# Designing a minibinder for a MerR-family regulator

The target is a MerR-family DNA-binding transcriptional regulator from Gammaproteobacteria.

Target sequence: MYRISELAAKVGLSRSTLLYYEKMGLISSRRQANGYRAYSDQDLQQLKLLQQLQAGGLTLRECQACLETRIDRTLLLERLQTLEQEITEKQQSRDLLASMLGMASMRGGTRHWKARHRERT

Starting binder sequence: SERDRIERLLDRHGPDARREYNILYLAELFARAEARWASGAEREDAERRAESNLRRQIELVRELEAAE

Predicted structure:
């Protein structure tokens, strides 16, 4: 069992953030006989899950919906499609910057830029 | 199907049961995704976590059915 400050330290969040999450129903505590909030290892894993969902681009409201309704793969698929487009755009930006910097591996035209590397297949 | 049976069970038991089940289900999905991108000991650990979360889902369903 963890107190709120121990839990906060383990996930790198503030106590006020954890209290806000509890108010939203994203985690829950039990009261011990001494009146302190106690959190389980399951609560820690749930917070790590929430952090993973947010890293995947879901808003806090979307995370809440995933917990409260029948899970629908459509939301996750739409998010995945958006991420794939963003990756493509950032790869194009990376390639532009590498070209502007005159990368030495690009001397022979385009054939030796780092990304050429799959050709051992 | 089994998914529809579980969904009806969760509907009968209310939002707290659904939240608990959904957390375990999502945790399983993320662990399986981690396994796809990992190798060696990291992949094996992610696979074990996925299996643990699946067992917890099964246990929760059994507990809810027993409470009826």
């Amino acid at each position: 069992m963890y107190r709120i400050s121990e839990l906060a330290a383990k996930v790198g969040l503030s106590r006020s953030t954890l209290l806000y999450y509890e108010k939203m129903g994203l985690i829950s505590s039990r009261r011990q006989a001494n009146g302190y909030r106690a959190y389980s290892d399951q609560d820690l894993q749930q917070l790590k899950l929430l952090q993973q969902l947010q890293a995947g681009g879901l808003t806090l409201r979307e995370c809440q919906a995933c917990l409260e309704t029948r899970i629908d793969r459509t939301l996750l698929l739409e998010r995945l499609q958006t991420l794939e487009q963003e990756i493509t755009e950032k790869q194009q930006s990376r390639d532009l910057l590498a070209s502007m910097l005159g990368m030495a591996s690009m001397r022979g035209g385009t054939r030796h830029w780092k990304a050429r590397h799959r050709e051992r297949t | 199907s089994e998914r529809d049976r579980i969904e009806r069970l969760l509907d009968r038991h209310g939002p707290d049961a659904r939240r608990e089940y959904n957390i375990l289900y999502l945790a399983e999905l993320f662990a399986r995704a981690e396994a796809r991108w990992a190798s060696g000991a990291e992949r094996e650990d992610a696979e074990r976590r996925a299996e643990s979360n699946l067992r917890r889902q099964i246990e929760l369903v059994r507990e809810l059915e027993a409470a009826e």

Every structure and binding effect described here is computed, with nothing measured.

## Glu7Gly/Tyr25Pro

Problem: What does Glu7Gly/Tyr25Pro do in the binder's first and second helices?

Solution: The pair is predicted to be severely damaging. In the starting design, Glu7 rests against target Arg70 and Tyr25 against target Ile71, but the mutant has no reliable placement. Glycine and proline both tend to destabilize helices, so either could be responsible.

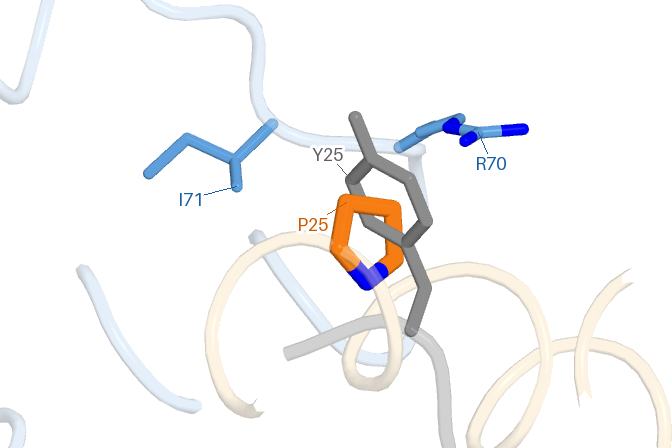
Tyr25Pro near target Arg70 and Ile71, with the old side chain gray, the new one orange and target residues blue. The close-ups each come from a single predicted structure, whose polar contacts are dashed; the description keeps to bonds found in a majority of the models.

## Ala31Gly

Problem: How does Ala31Gly, in helix 2, compare with the starting design?

Solution: It is predicted to be tolerated, with little change. Neither residue makes steady contact with the target, although binder Glu34 loses its hydrogen bond to target Gln52. The starting sequence remains the working design.

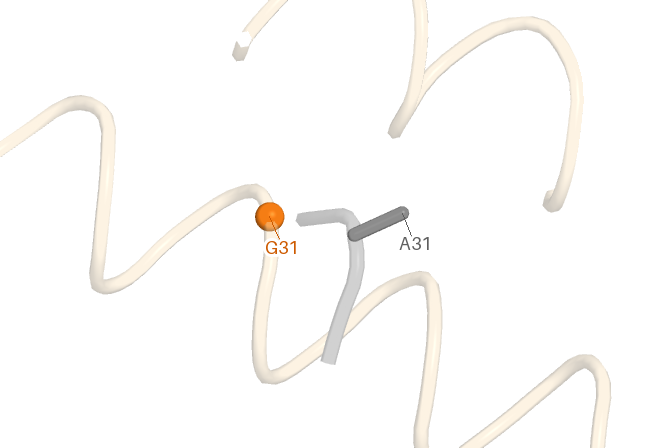
Ala31Gly, with no target residue close enough to draw.

## Arg3Glu/Arg18Ser/Ile23Ala/Leu26Phe

Problem: What follows from Arg3Glu/Arg18Ser/Ile23Ala/Leu26Phe, spread over helices 1 and 2?

Solution: This mutant underperforms badly in silico, and its position on the target is uncertain. Originally, binder Arg3 hydrogen-bonds to the target's Ile71 backbone, Arg18 lies against Glu68 and Thr69, Ile23 against Gln46 and Leu67, and Leu26 against Leu49 and Ile71. Shrinking one hydrophobic side chain while enlarging another may spoil the fit, but no substitution can be singled out.

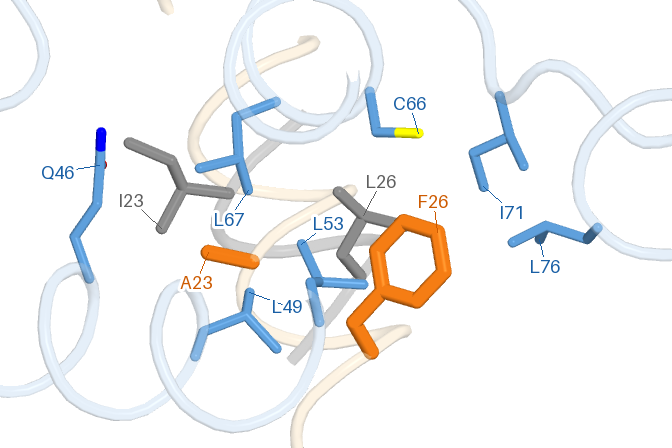
Leu26Phe and Ile23Ala among target residues including Gln46, Leu49, Leu67 and Ile71.

## Glu20Trp

Problem: What happens when Glu20Trp puts an aromatic ring on helix 2?

Solution: The substitution is predicted to strengthen binding. Glu20 has no steady partner, whereas tryptophan lies across target Gln42, Gln45, Gln46 and Leu49, probably burying surface that glutamate leaves open. Nearby packing shifts: binder Ile23 gains target Leu50, and binder Leu26 trades Leu49 for Leu53 and Cys66. This becomes the working design.

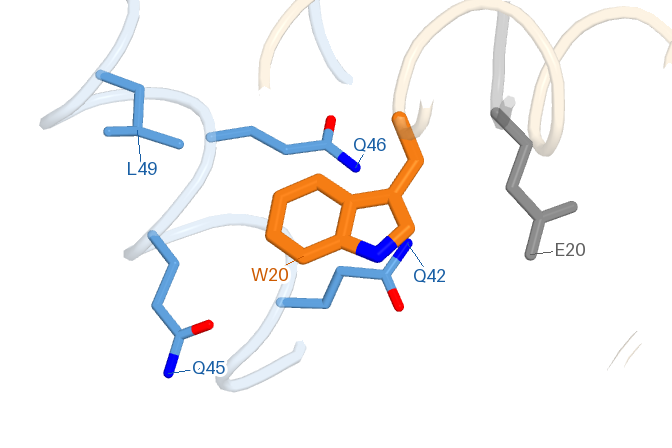
Glu20Trp beside target Gln42, Gln45, Gln46 and Leu49.

## Arg18Lys/Ile23Leu

Problem: How do the conservative helix 2 substitutions Arg18Lys/Ile23Leu fare?

Solution: Together they are predicted to weaken binding. Binder Arg18 rests on target Glu68 and Thr69, while lysine only grazes Leu67 and Glu68. Leucine at 23 keeps most of isoleucine's partners but misses target Leu53. Looser packing at either site may outweigh the hydrogen bonds gained elsewhere.

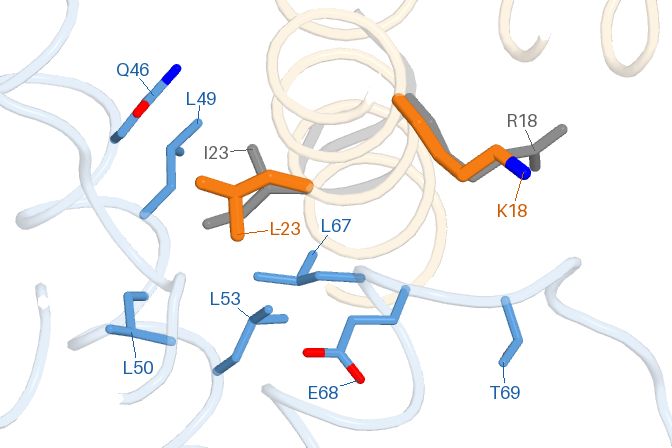
Ile23Leu and Arg18Lys with target residues including Leu53, Leu67, Glu68 and Thr69.

## Arg3Glu

Problem: What does the charge reversal Arg3Glu do alone in helix 1?

Solution: It underperforms the working design in silico. Binder Arg3 sits near the like charge of target Arg70, so glutamate might seem a natural fit. Yet it hardly reaches Arg70 and gives up the hydrogen bond to the Ile71 backbone, which may matter more than the repulsion. Binder Ile23 also loses target Leu50.

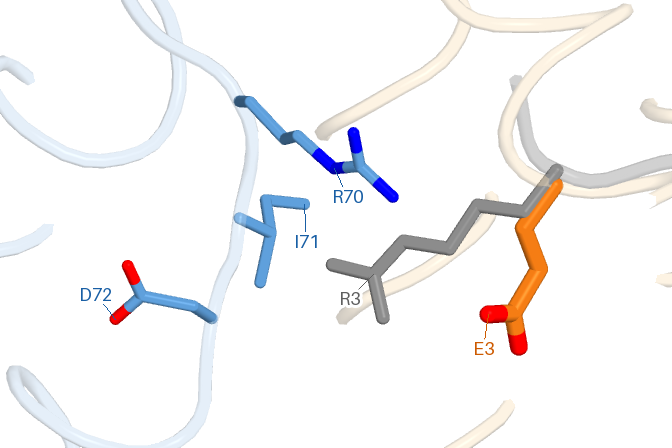
Arg3Glu near target Arg70, Ile71 and Asp72.

## Leu24Phe

Problem: How does helix 2 respond to Leu24Phe?

Solution: The change is predicted to be damaging. Binder Leu24 brushes target Leu49, and phenylalanine merely brushes Gln42 instead. Meanwhile, binder Trp20 loses target Gln46 and Ile23 loses Leu50, suggesting that the ring disturbs its neighbors.

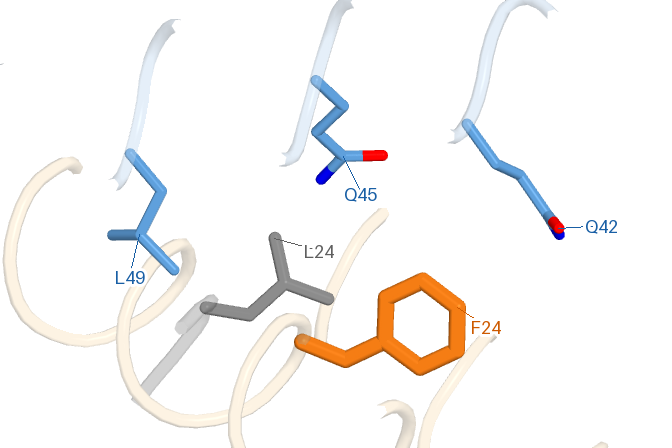
Leu24Phe beside target Gln42, Gln45 and Leu49.

## Asp4Glu/Trp20Gln

Problem: What is the effect of Asp4Glu/Trp20Gln, in helices 1 and 2?

Solution: Predicted binding weakens. Either acid at binder position 4 forms a salt bridge with target Arg70. Gln20, however, keeps only a glancing touch on target Gln42, and binder Ile23 loses Leu50 and Leu67. The missing ring is the likelier cause, though this pair cannot establish that.

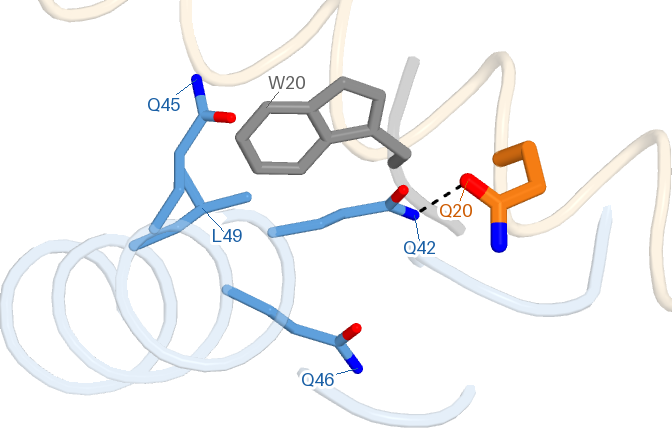
Trp20Gln with target Gln42, Gln45, Gln46 and Leu49.

## Arg56Lys

Problem: Does Arg56Lys, on helix 3, make a difference?

Solution: It is predicted to be advantageous and joins the working design. Binder Arg56 hydrogen-bonds to target Gln45, which lysine scarcely reaches. Elsewhere, binder Asp16 gains a hydrogen bond to target Ser28, but the contacts do not clearly explain the improvement.

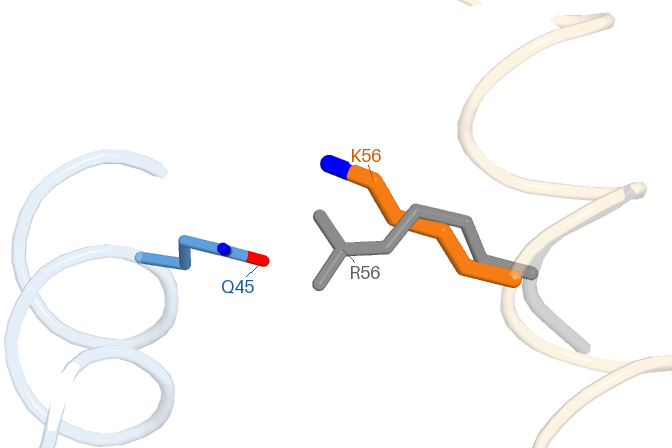
Arg56Lys next to target Gln45.

## Arg3Ala/Arg18Asn/Trp20Glu/Tyr25Leu

Problem: Where does Arg3Ala/Arg18Asn/Trp20Glu/Tyr25Leu leave the binder?

Solution: It falls far behind in silico, with no dependable docking position. The mutant replaces binder Arg3 and Tyr25, which meet target Ile71, along with Arg18 at Thr69 and Trp20 on the glutamine-rich patch. All become smaller, so the loss may be cumulative.

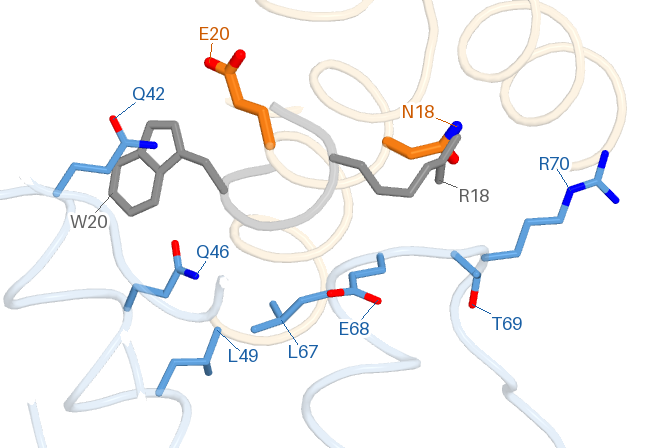
Trp20Glu and Arg18Asn with target residues including Gln42, Gln46, Leu49 and Thr69.

## Leu24Tyr

Problem: What does Leu24Tyr bring to helix 2?

Solution: It is predicted to weaken binding sharply. Like phenylalanine, tyrosine swaps a light touch on target Leu49 for one on Gln42. Binder Asp16 loses its bond to target Ser28, and binder Arg19 leaves target Leu26 and Ile27. Both results suggest that an aromatic ring here unsettles nearby contacts.

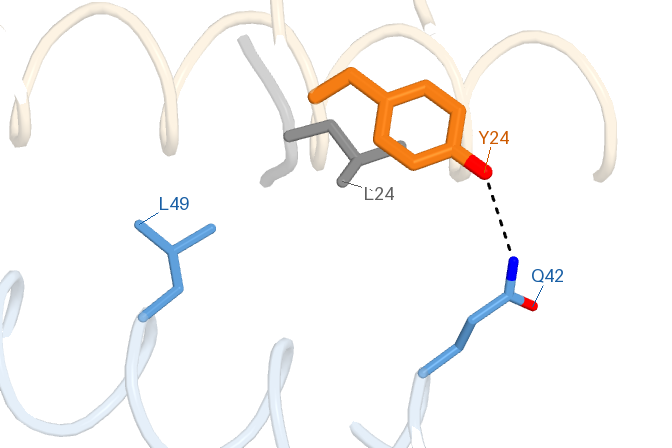
Leu24Tyr near target Gln42 and Leu49.

## Glu7Pro/Arg18Gln/Phe30His/Lys56Arg

Problem: How does Glu7Pro/Arg18Gln/Phe30His/Lys56Arg, touching all three helices, perform?

Solution: The combination is predicted to be highly damaging, and no trustworthy complex emerges. In the working design, binder Glu7 meets target Arg70, Arg18 meets Thr69, Phe30 covers Leu53 and Gly56, and Lys56 skims Gln45. A proline within helix 1 and a more polar ring at 30 are both plausible causes.

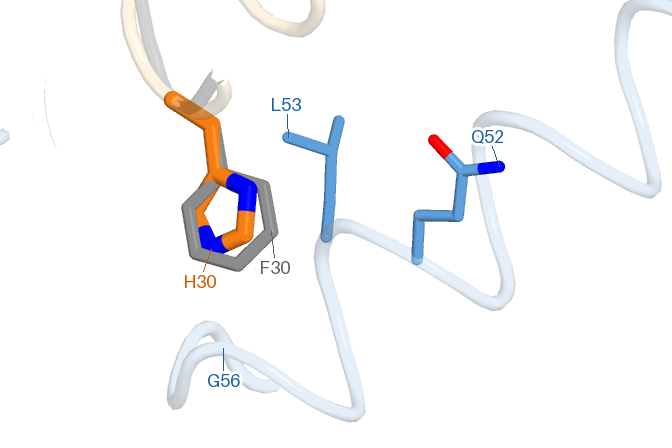
Phe30His near target Gln52, Leu53 and Gly56, with the mutant overlaid on the earlier design's pose.

## Ala17Ser/Trp37Arg

Problem: What comes of Ala17Ser/Trp37Arg, toward opposite ends of helix 2?

Solution: This mutant strongly outperforms the working design in silico and replaces it. Binder position 17 has no steady target contact before or after. Trp37 has none either, but arginine reaches target Glu84 and forms a salt bridge. Binder Glu7 and Arg18 also gain hydrogen bonds to the backbone of target Ile71 and Thr69, respectively. The charge pair is an appealing explanation, but neither substitution is tested alone.

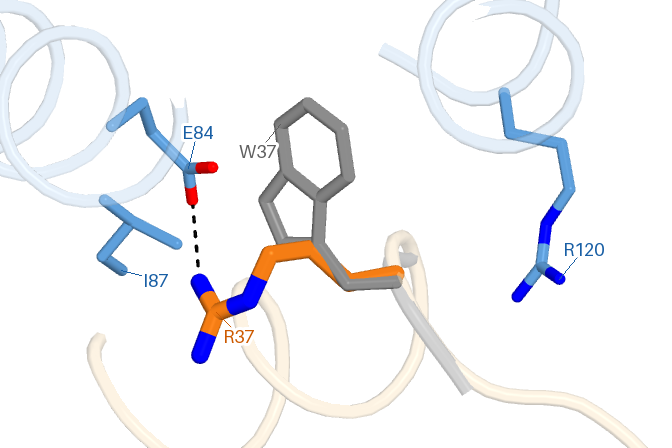
Trp37Arg near target Glu84, Ile87 and Arg120, with the old binder overlaid on the new pose.

## Arg18Lys/Tyr25His/Arg36Gln/Arg43Trp

Problem: What results from Arg18Lys/Tyr25His/Arg36Gln/Arg43Trp, in helices 2 and 3?

Solution: Predicted binding drops steeply, and the mutant cannot be placed reliably. Binder Arg18 had been bonding to the target's Thr69 backbone, and Tyr25 covering Ile71 and Leu76, while Arg36 and Arg43 had no steady partners. Shorter lysine and less hydrophobic histidine are natural suspects, though the other changes could affect the fold.

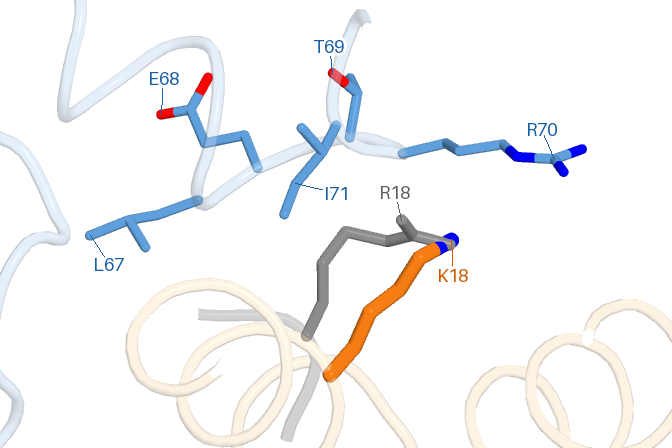
Arg18Lys beside the target stretch from Leu67 to Ile71.

## Trp20Gln

Problem: What does Trp20Gln do by itself in helix 2?

Solution: It is predicted to be very damaging, leaving the binding geometry uncertain. This isolates the value of binder Trp20's contact with target Gln42, Gln45, Gln46 and Leu49. Since glutamate also does worse here, the patch seems to favor a broad ring over a slimmer polar chain.

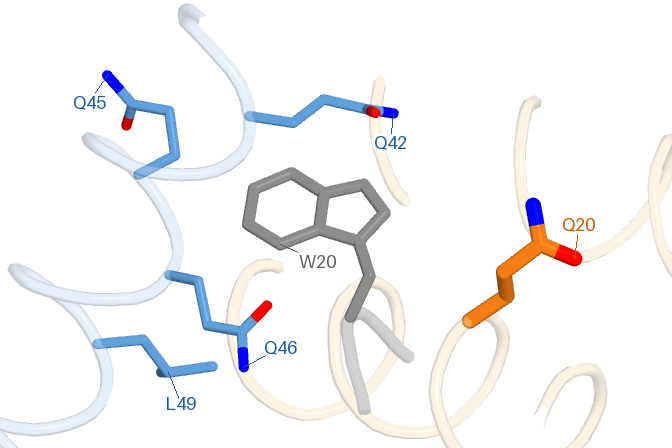
Trp20Gln against target Gln42, Gln45, Gln46 and Leu49.

## Arg3Glu/Leu29Glu/Ala38Ser/Glu47Leu

Problem: How does Arg3Glu/Leu29Glu/Ala38Ser/Glu47Leu, spanning all three helices and a loop, compare?

Solution: The set is predicted to strengthen binding and becomes the working design. Binder Leu29 rests on target Leu80, whereas glutamate forms a salt bridge with Arg73 and lies against Leu76. Binder Arg3, which had moved close to target Arg73, becomes a glutamate that only skims Arg70. Positions 38 and 47 make no steady target contact either way.

Replacing repulsion near Arg73 with attraction may outweigh the loss of the backbone bonds from binder Glu7 and Arg18. No substitution earns sole credit, and Arg3Glu alone underperformed in an earlier design.

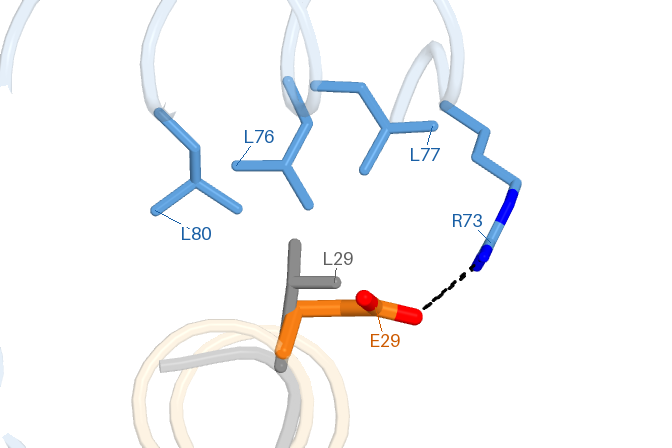
Leu29Glu with target Arg73, Leu76, Leu77 and Leu80.

## Glu7Asp/Arg19Gln

Problem: What happens with Glu7Asp/Arg19Gln, in helices 1 and 2?

Solution: The pair underperforms by a wide margin in silico and yields no reliable complex. Binder Glu7 normally lies against target Arg70. Binder Arg19 hydrogen-bonds to target Ser28 and the Gly25 backbone while resting on target Leu26 and Leu67. Both replacements are shorter and may fall short of these partners.

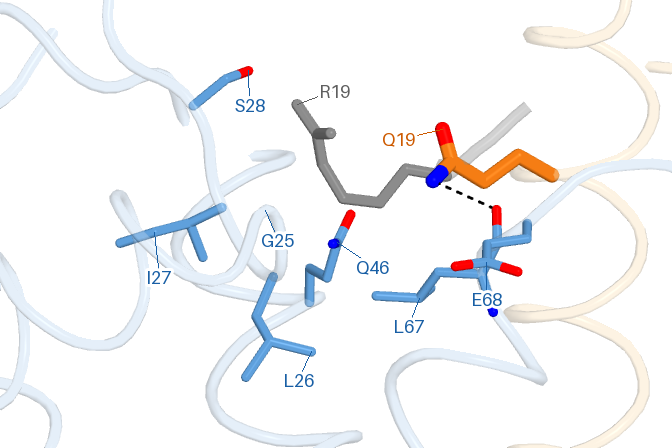
Arg19Gln among target residues including Gly25, Leu26, Ser28 and Leu67.

## The resulting design

The best design overall carries Arg3Glu/Ala17Ser/Glu20Trp/Leu29Glu/Trp37Arg/Ala38Ser/Glu47Leu/Arg56Lys. It far outperforms the starting design in silico, and its interface is modelled with confidence.

Final binder sequence: SEEDRIERLLDRHGPDSRRWYNILYLAEEFARAEARRSSGAEREDALRRAESNLRKQIELVRELEAAE

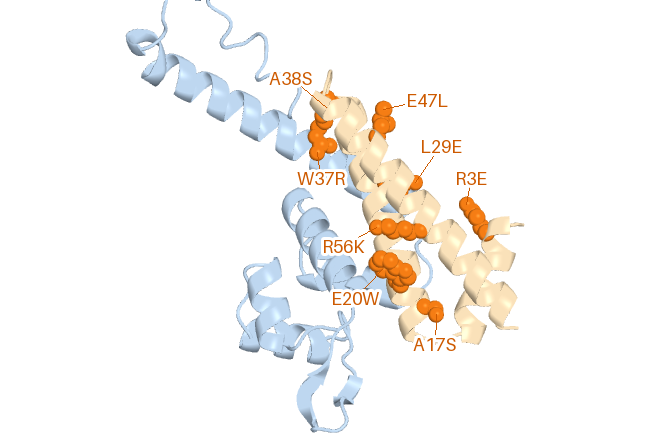
The final complex, with the target pale blue, the binder pale orange and side chains that differ from the start as orange spheres.

## What this target wants from a binder

The predictions favor an interface carried by helix 2. The clearest preference is for tryptophan at binder position 20, covering target Gln42, Gln45, Gln46 and Leu49. Hydrophobic binder residues Ile23, Tyr25, Leu26 and Phe30 cover a surface that includes target Leu50, Leu53, Leu67, Ile71, Leu76 and Leu80, though these binder positions are only changed in combinations. At position 24, leucine is favored over aromatic rings.

Around that core, the models favor polar side chains that reach their partners. Binder Asp16 and Arg19 bond to target Ser28, Arg18 rests on Thr69, and Asn22 bonds to the backbone of Cys66 and Thr69. Acidic residues suit the target's arginines, with binder Asp4 and Glu7 at Arg70 and Glu29 at Arg73. Binder Lys56 is favored over arginine for unclear reasons. Arg37 arrives with a large predicted gain, but its salt bridge to target Glu84 is not among the final contacts.

The predictions argue against glutamine or glutamate at 20 and phenylalanine or tyrosine at 24. More tentatively, they discourage prolines within helices and shortening several contacting side chains at once.